A minibinder against Falseniella ignava 5-formyltetrahydrofolate cyclo-ligase

The site on this 5-formyltetrahydrofolate cyclo-ligase posed a mixed chemical problem: aromatic and aliphatic side chains lay among arginines, lysines and a glycine-rich loop. A binder had to cover greasy surface while accommodating charges and exposed backbone. All structures and binding outcomes here were computed, and none was tested by experiment.

Target sequence: MDKAELRQNTLTQLANLTGSEREAAELNLMNQFETLIKQRGYRKIGFYYGKFPELTTTKFFEKFPEIDFYLPRIMPKRQLRFHLYKVGDSLEEEWGIPQPIESAPDLDVNELDLLIVPGVAFEPAGYRVGFGGGYYDRVLKDLKTPTVSLIFKEQWNQQRVWELNEFDLPVQQVIIDQRETISE

Starting binder, 69 residues: METKKTYNIKVANPDTDEYVERKADTLAEAFKIIDKANAESRNEDDEGPVVRGFIYALEGDELQGYNIY

Predicted structure:
């Protein structure tokens, strides 16, 4: 399948996921995330700023004030630096993308305990279709930090339906929302 | 009355703050425009700036944008 068509189909489905069903999906992902971080003792976690129809990531930052969350700041040569974000900190926008200001404390991505990786579509080997910038494929290269993606069911593909190129790299774990959809 | 949805794409070089606006009839076409612009902006060492795009649709007064990473 063409990646652009897959992005369109998936994002359209996510935009249609609203109301109590979306709230249940996000709560389920939050609960799975909480279990993971408590079991592993994670304290320094790279995340991203999600904008609808993406996961509402700010809810995670509010729920776990004891966690040091780091958000990406775009750098030259398709690089990302990860800067500490606390709820209420100033963010600047880089063409509609909120990011930490340059003076916020930063670290090397290998110093994180966990990196949460965004994307549009995912499959069982951990490969993804992103938004097309290639920034996270560069982050993933030679990364030692554990990687997880938190996704809605609509983002899951039981079989990969797109072609990989030599620069595509997988995340180590995909956590899928387990919202209840059965009426009985 | 039915209205057609048009996607607007801002394709910009972050090093110059210049941009070009493009239009697409579908979201898939909009992503192809971004993908093509990114592919054309790379140098031999894949070190050049990514051409950034912001895809939005105007339907009534609502604006939707997509992050490009």
């Amino acid at each position: 399948m063409d990646k652009a068509e897959l992005r369109q189909n998936t994002l359209t489905q996510l935009a249609n996921l609203t109301g109590s069903e979306r709230e249940a999906a996000e709560l389920n992902l939050m609960n799975q995330f909480e279990t993971l971080i408590k079991q592993r003792g994670y304290r320094k976690i790279g995340f991203y700023y999600g904008k609808f129809p993406e996961l509402t990531t700010t809810k995670f930052f509010e729920k776990f004030p004891e966690i040091d969350f780091y958000l990406p700041r775009i750098m030259p040569k398709r690089q990302l630096r990860f800067h500490l974000y606390k709820v209420g900190d100033s963010l600047e926008e880089e063409w509609g993308i909120p990011q930490p200001i340059e003076s916020a404390p930063d670290l090397d991505v290998n110093e994180l305990d966990l990196l949460i990786v965004p994307g549009v579509a995912f499959e069982p080997a951990g490969y993804r279709v992103g938004f097309g910038g290639g920034y996270y494929d560069r982050v993933l290269k030679d990364l030692k930090t554990p990687t997880v993606s938190l996704i809605f069911k609509e983002q899951w593909n039981q079989q990969r339906v797109w072609e990989l190129n030599e620069f595509d790299l997988p995340v180590q774990q995909v956590i899928i929302d387990q919202r209840e959809t059965i009426s009985e | 009355m039915e209205t057609k949805k048009t996607y607007n794409i801002k394709v910009a070089n972050p090093d110059t703050d210049e941009y070009v606006e493009r239009k697409a009839d579908t979201l898939a076409e909009a992503f192809k425009i971004i993908d093509k612009a990114n592919a054309e902006s790379r140098n031999e060492d894949d070190e050049g700036p990514v051409v950034r795009g912001f895809i939005y649709a105007l339907e009534g007064d609502e604006l939707q944008g997509y992050n490009i990473y």

The binder's helix lay against the target's first helix, while its strands reached the target's Trp95, Ile97 and Phe131. Each trial was built on the incumbent, the best design up to that point.

Trial 1 put aspartate in place of the binder's Arg42 and was predicted to preserve affinity. Arg42 had sat in a loop near the like charges of the target's Arg78 and Arg138, whereas aspartate found no lasting partner. That repulsion had apparently cost little, and the starting design remained the incumbent.

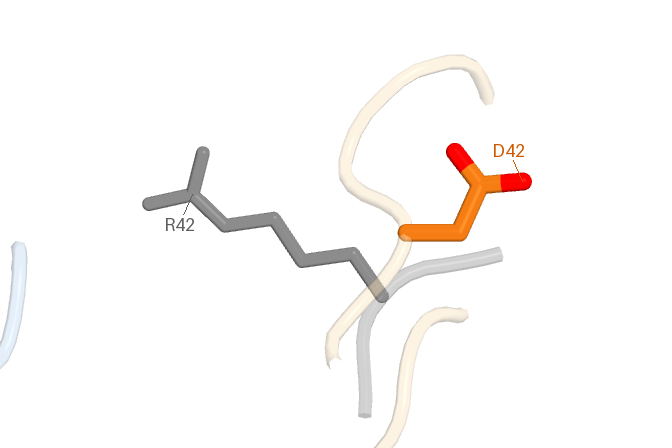
Aspartate in place of Arg42, with the old binder laid onto the new pose; old side chains are gray, new ones orange and target residues blue, though none is near enough to appear here. Here and below, any dashes link polar atoms that lie close in one sampled model; a bond that most other predictions lack is treated as absent in the text.

Trial 2 placed glycine at the binder's Val50 and alanine at Arg52, giving the stronger predicted binder. Val50, in a loop, had rested against the target's Arg78, which glycine only grazed. Arg52, on the third strand, had lain against the target's Ile74 and Trp95 and paired with Glu94; alanine kept only Trp95. Lost contacts did not explain a gain, though smaller residues may have eased crowding. Both swaps were carried forward.

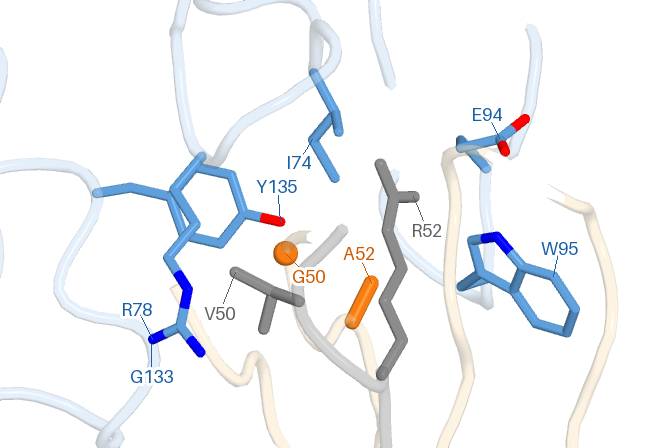
Glycine in place of Val50 and alanine in place of Arg52, with the target's Ile74, Arg78, Glu94 and Trp95.

With serine in place of Ala12 and methionine in place of Phe31, the binder in trial 3 was predicted to bind far less tightly. Ala12, on the first strand, had touched the target's Trp95, and the helical Phe31 had nestled among its Ala4, Arg7, Leu11 and Phe131. The variant could not be placed reliably. Either added polarity beside the tryptophan or loss of the rigid ring could have been responsible.

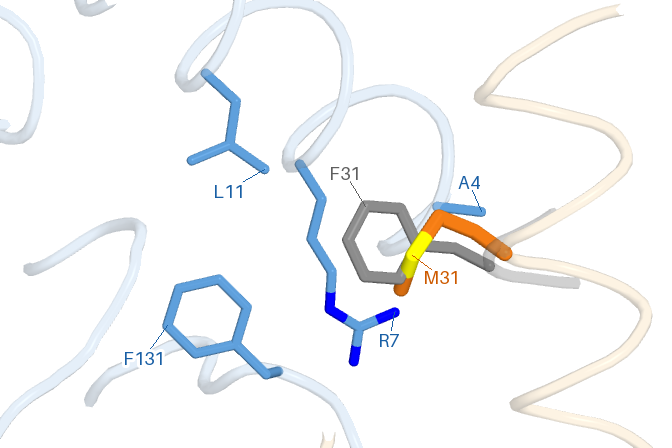
Methionine in place of Phe31, laid onto the earlier pose, with the target's Ala4, Arg7, Leu11 and Phe131.

Trial 4, valine in place of the binder's Ala52, was modelled as affinity-preserving. Valine kept the target's Trp95 and also reached Ile74 and Tyr135, but the binder's Asn38 stopped leaning on the target's Arg78. The position seemed to accept either small hydrophobic residue, and alanine stayed.

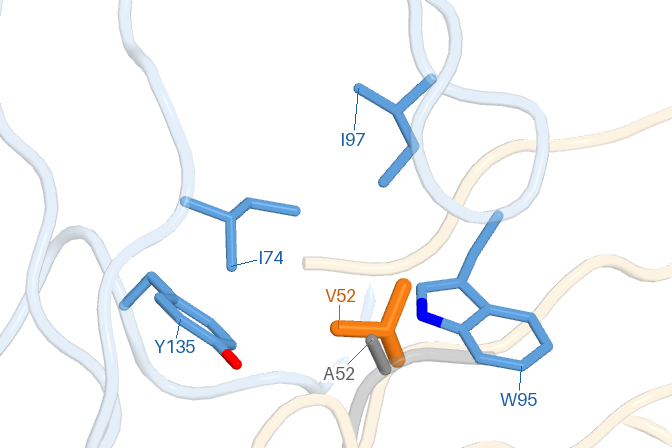
Valine in place of Ala52, with the target's Ile74, Trp95, Ile97 and Tyr135.

Trial 5 put arginine in place of the binder's Asp35 and produced a much weaker predicted binder. From the helix, Asp35 had formed a salt bridge with the target's Arg7. No dependable pose emerged, probably because the swap turned that attraction into repulsion.

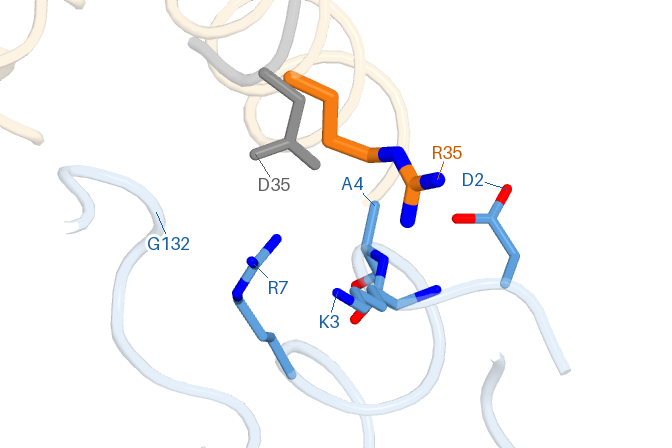
Arginine in place of Asp35, laid onto the earlier pose, with the target's Asp2, Lys3, Ala4 and Arg7.

With phenylalanine in place of both Ser41 and Tyr69, the binder in trial 6 was expected to bind less tightly. Ser41, at the helix's end, had hydrogen-bonded to the target's Arg78, and the terminal Tyr69 had sat among its Pro72, Ile97, Tyr135 and Tyr136. Each swap removed a hydroxyl, and the first added considerable bulk, but the pose was too uncertain to show which mattered.

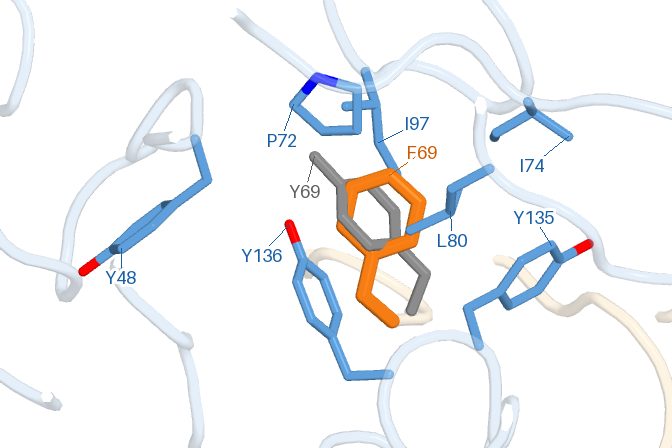
Phenylalanine in place of Tyr69, with the target's Pro72, Ile97, Tyr135 and Tyr136.

Trial 7, lysine in place of the binder's Phe31 and valine in place of Glu47, was predicted to lower affinity sharply. The loop residue Glu47 had only brushed the target's Lys77, whereas Phe31 had filled a largely hydrophobic patch beside its Arg7, an unpromising home for a positive charge. No reliable pose was found. As in trial 3, losing the ring was a plausible cause, but it was never tested alone.

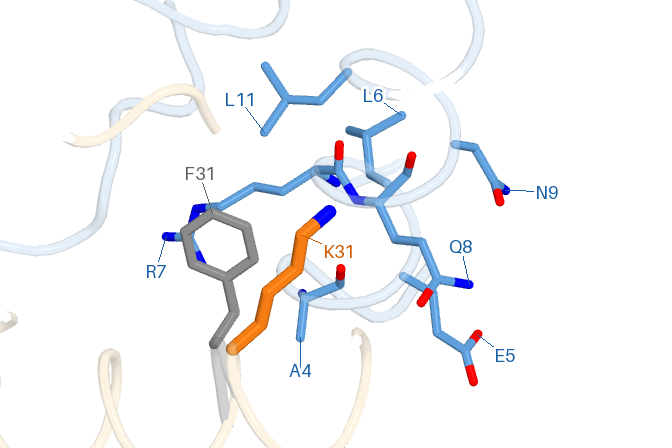
Lysine in place of Phe31, laid onto the earlier pose, with the target's Ala4, Arg7, Gln8 and Leu11.

Trial 8 introduced glutamine in place of the binder's Asn38 and tyrosine in place of Arg42, making a far stronger predicted binder. The longer amide kept the helix's hydrogen bond to the backbone of the target's Gly132 but gave up Arg78, and Tyr42 had no consistent partner. The pose shifted, bringing the binder's Ile34 onto the target's Gly132, Pro49 onto Phe167, and the backbone of Gly50 into a hydrogen bond with Arg78. This reseating probably outweighed the hydrogen bonds lost by the binder's Ser41 and Asn67. Neither swap could be credited alone, and both entered the incumbent.

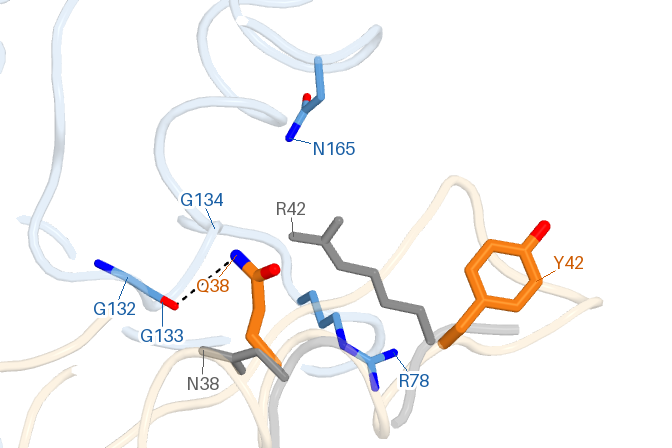
Glutamine in place of Asn38 and tyrosine in place of Arg42, with the target's Arg78, Gly132, Gly133 and Gly134.

With valine in place of both Gly50 and Ile68, the binder in trial 9 was modelled as binding far less tightly. Position 50 lost its backbone hydrogen bond to the target's Arg78, and the shorter Val68, on the last strand, scarcely reached the target's Phe131, where isoleucine had packed. The binder's Ile34 and Pro49 also lost their footing, and Val51 lost a backbone bond to the target's Gly133.

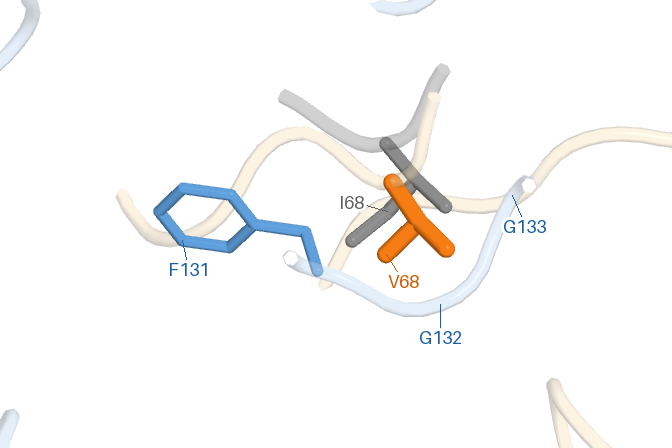
Valine in place of Ile68, with the target's Phe131, Gly132 and Gly133.

Trial 10, tyrosine in place of the binder's Asp35 and tryptophan in place of Glu47, was computed to be strongly affinity-lowering. Tyrosine could not reproduce the salt bridge to the target's Arg7, and tryptophan replaced an acid that had skimmed its Arg138, Lys141 and Phe167. The variant had no trustworthy pose. The result fitted a need for an acid at 35, although tryptophan may have contributed.

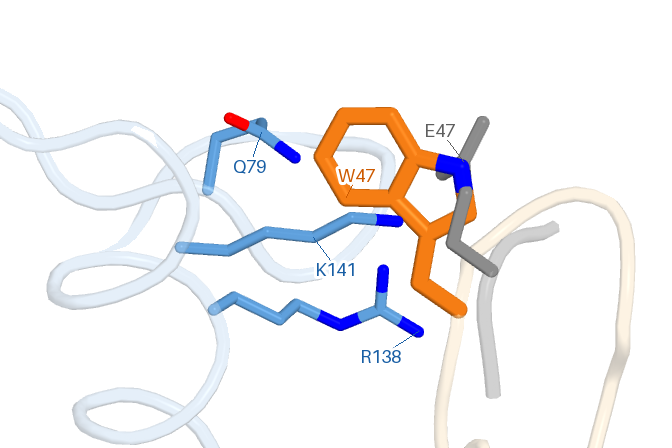
Tryptophan in place of Glu47, laid onto the earlier pose, with the target's Gln79, Arg138 and Lys141.

Trial 11 put leucine in place of the binder's Pro14 and tryptophan in place of Tyr66, yielding a much weaker predicted binder. The loop proline had lightly touched the target's Arg78 and Tyr135; leucine settled on Trp95 instead. On the last strand, Trp66 retained the target's Pro53 and Phe131 but lost Leu11, and the contacts gained in trial 8 disappeared. A looser loop or the bulkier ring may have unseated the binder.

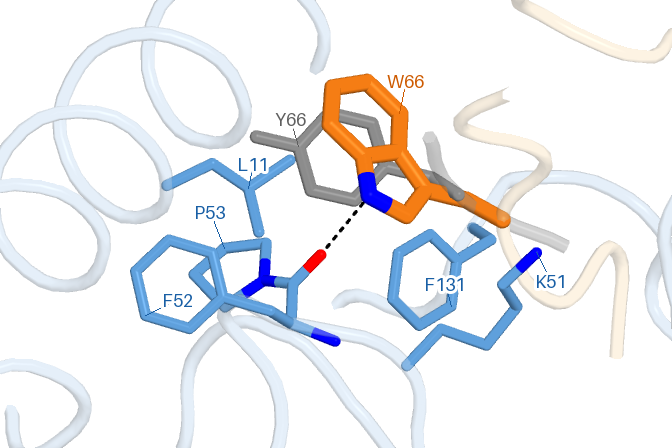
Tryptophan in place of Tyr66, with the target's Leu11, Pro53 and Phe131.

With alanine in place of Gly50 and leucine in place of Ile68, the binder in trial 12 was expected to bind far less tightly. Alanine lost the backbone bond to the target's Arg78, while leucine left Phe131 for Ile74, Trp95 and Ile97. The binder's Phe31 also came away from the target's Phe131, suggesting that the new hydrophobic contacts came at the expense of the established fit.

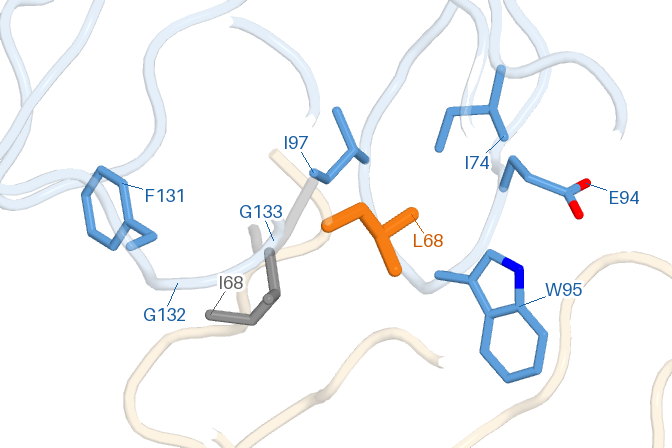
Leucine in place of Ile68, with the target's Ile74, Trp95, Ile97 and Phe131.

Trial 13, valine in place of the binder's Gly50 alone, was predicted to lower affinity. The backbone bonds to the target's Arg78 and Gly133 were again lost, as was packing on Gly132 and Phe167. Glycine probably allowed a loop conformation or close approach that a side chain hindered. The drop was smaller than in trial 9, implying that shortening Ile68 had added its own cost there.

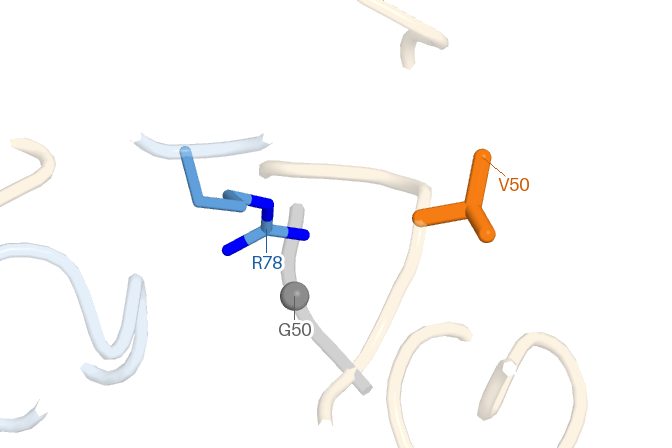
Valine in place of Gly50, with the old binder laid onto the new pose and the target's Arg78 shown.

Trial 14 placed tryptophan at the binder's Ala12 and tyrosine at Asp46, and the result was by far the weaker predicted binder. Alanine's contact with the target's Trp95 and the loop aspartate's salt bridge with Arg78 both vanished, and neither ring found a stable partner. Crowding or lost charge pairing could have explained the drop.

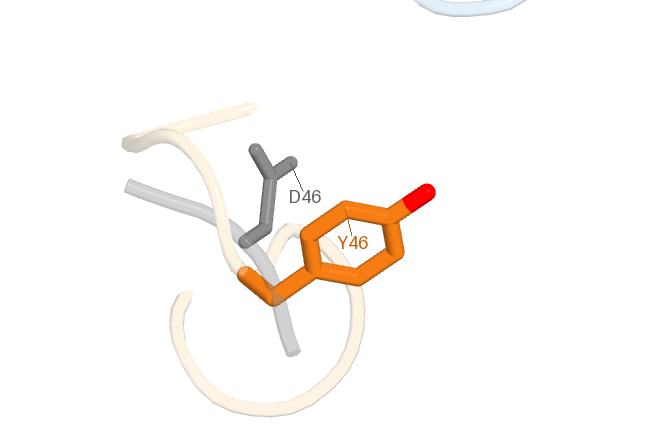
Tyrosine in place of Asp46, with the old binder laid onto the new pose and no target residue near enough to draw.

With lysine in place of Gly65, the binder in trial 15 was predicted to bind less tightly. This last-strand glycine had made no regular contact, whereas lysine paired with the target's Glu93 and lay against Gly96. However, the binder's Tyr19, Ile34 and Pro49 left the target's Trp95, Gly132 and Phe167, respectively. The new salt bridge apparently did not repay the lost packing.

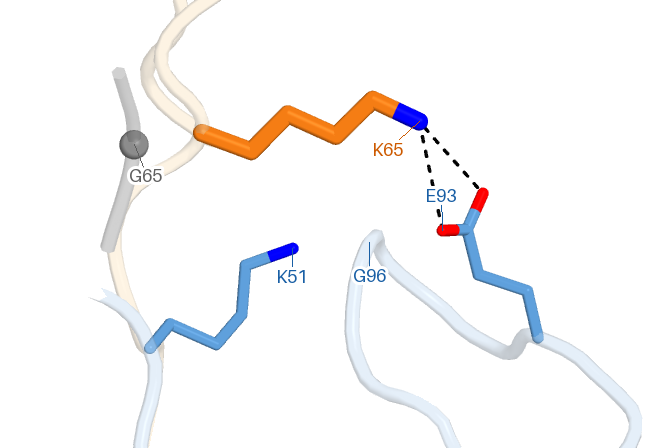
Lysine in place of Gly65, with the target's Lys51, Glu93 and Gly96.

Trial 16, glutamate in place of the binder's Leu63, was modelled as affinity-enhancing. Neither residue at this loop position consistently touched the target, so contacts did not explain the gain. Glutamate may have better suited an exposed loop, and the variant became the incumbent.

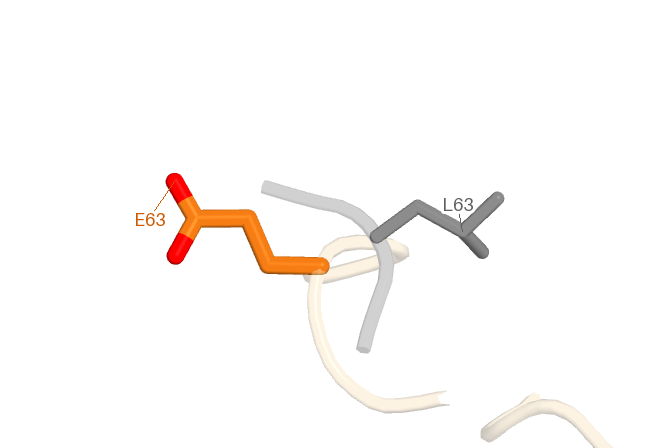
Glutamate in place of Leu63, with no target residue near enough to draw.

Trial 17 put aspartate in place of the binder's Pro49 and gave a far weaker predicted binder. Proline had rested on the target's Phe167 while its backbone hydrogen-bonded to Arg138; aspartate did neither. The pose moved, and the binder's Asn13 and Asp15 lost the target's Arg78. Proline's rigidity and nonpolar ring probably served this loop better than another acid did.

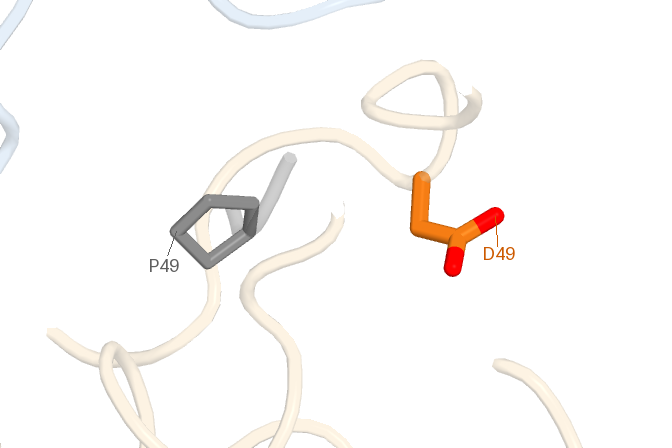
Aspartate in place of Pro49, with the old binder laid onto the new pose and no target residue near enough to draw.

The best design came from trial 16 and carried Gln38, Tyr42, Gly50, Ala52 and Glu63. It was predicted to bind far more strongly than the start, through a confidently modelled interface in which the binder's Tyr42 joined Pro49 on the target's Phe167.

Final binder: METKKTYNIKVANPDTDEYVERKADTLAEAFKIIDKAQAESYNEDDEGPGVAGFIYALEGDEEQGYNIY

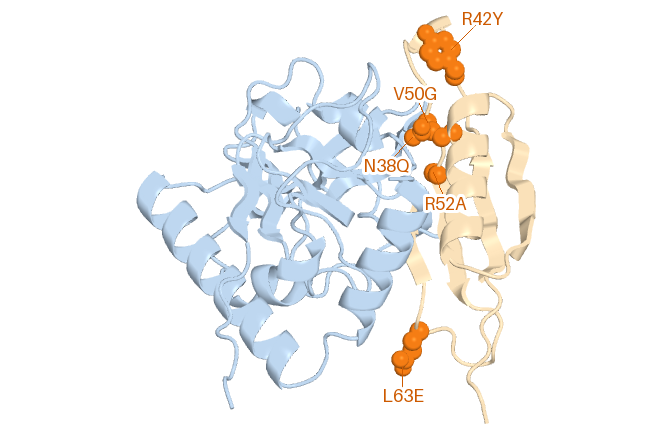
The final complex, with the target pale blue, the binder pale orange and side chains that differ from the start as orange spheres.

For this target, the predictions favored hydrophobic cover around its Leu11 and Phe131, supplied by the binder's Phe31, Tyr66 and Ile68. They also favored small nonpolar residues at binder positions 12 and 52 beside the target's Trp95, and Tyr69 among its Pro72, Ile97, Tyr135 and Tyr136, although most of these preferences rested on paired swaps. The clearest single-swap evidence supported an acid at 35 facing the target's Arg7, proline at 49 against Phe167 and glycine at 50 beside Arg78. Gln38 and Tyr42 were favored as a pair, and a polar Glu63 away from the interface. The changes to avoid were a positive charge facing the target's Arg7, added bulk or lost rigidity at binder positions 50 and 49 respectively, and new contacts that displaced the packing on the target's Gly132 and Phe167.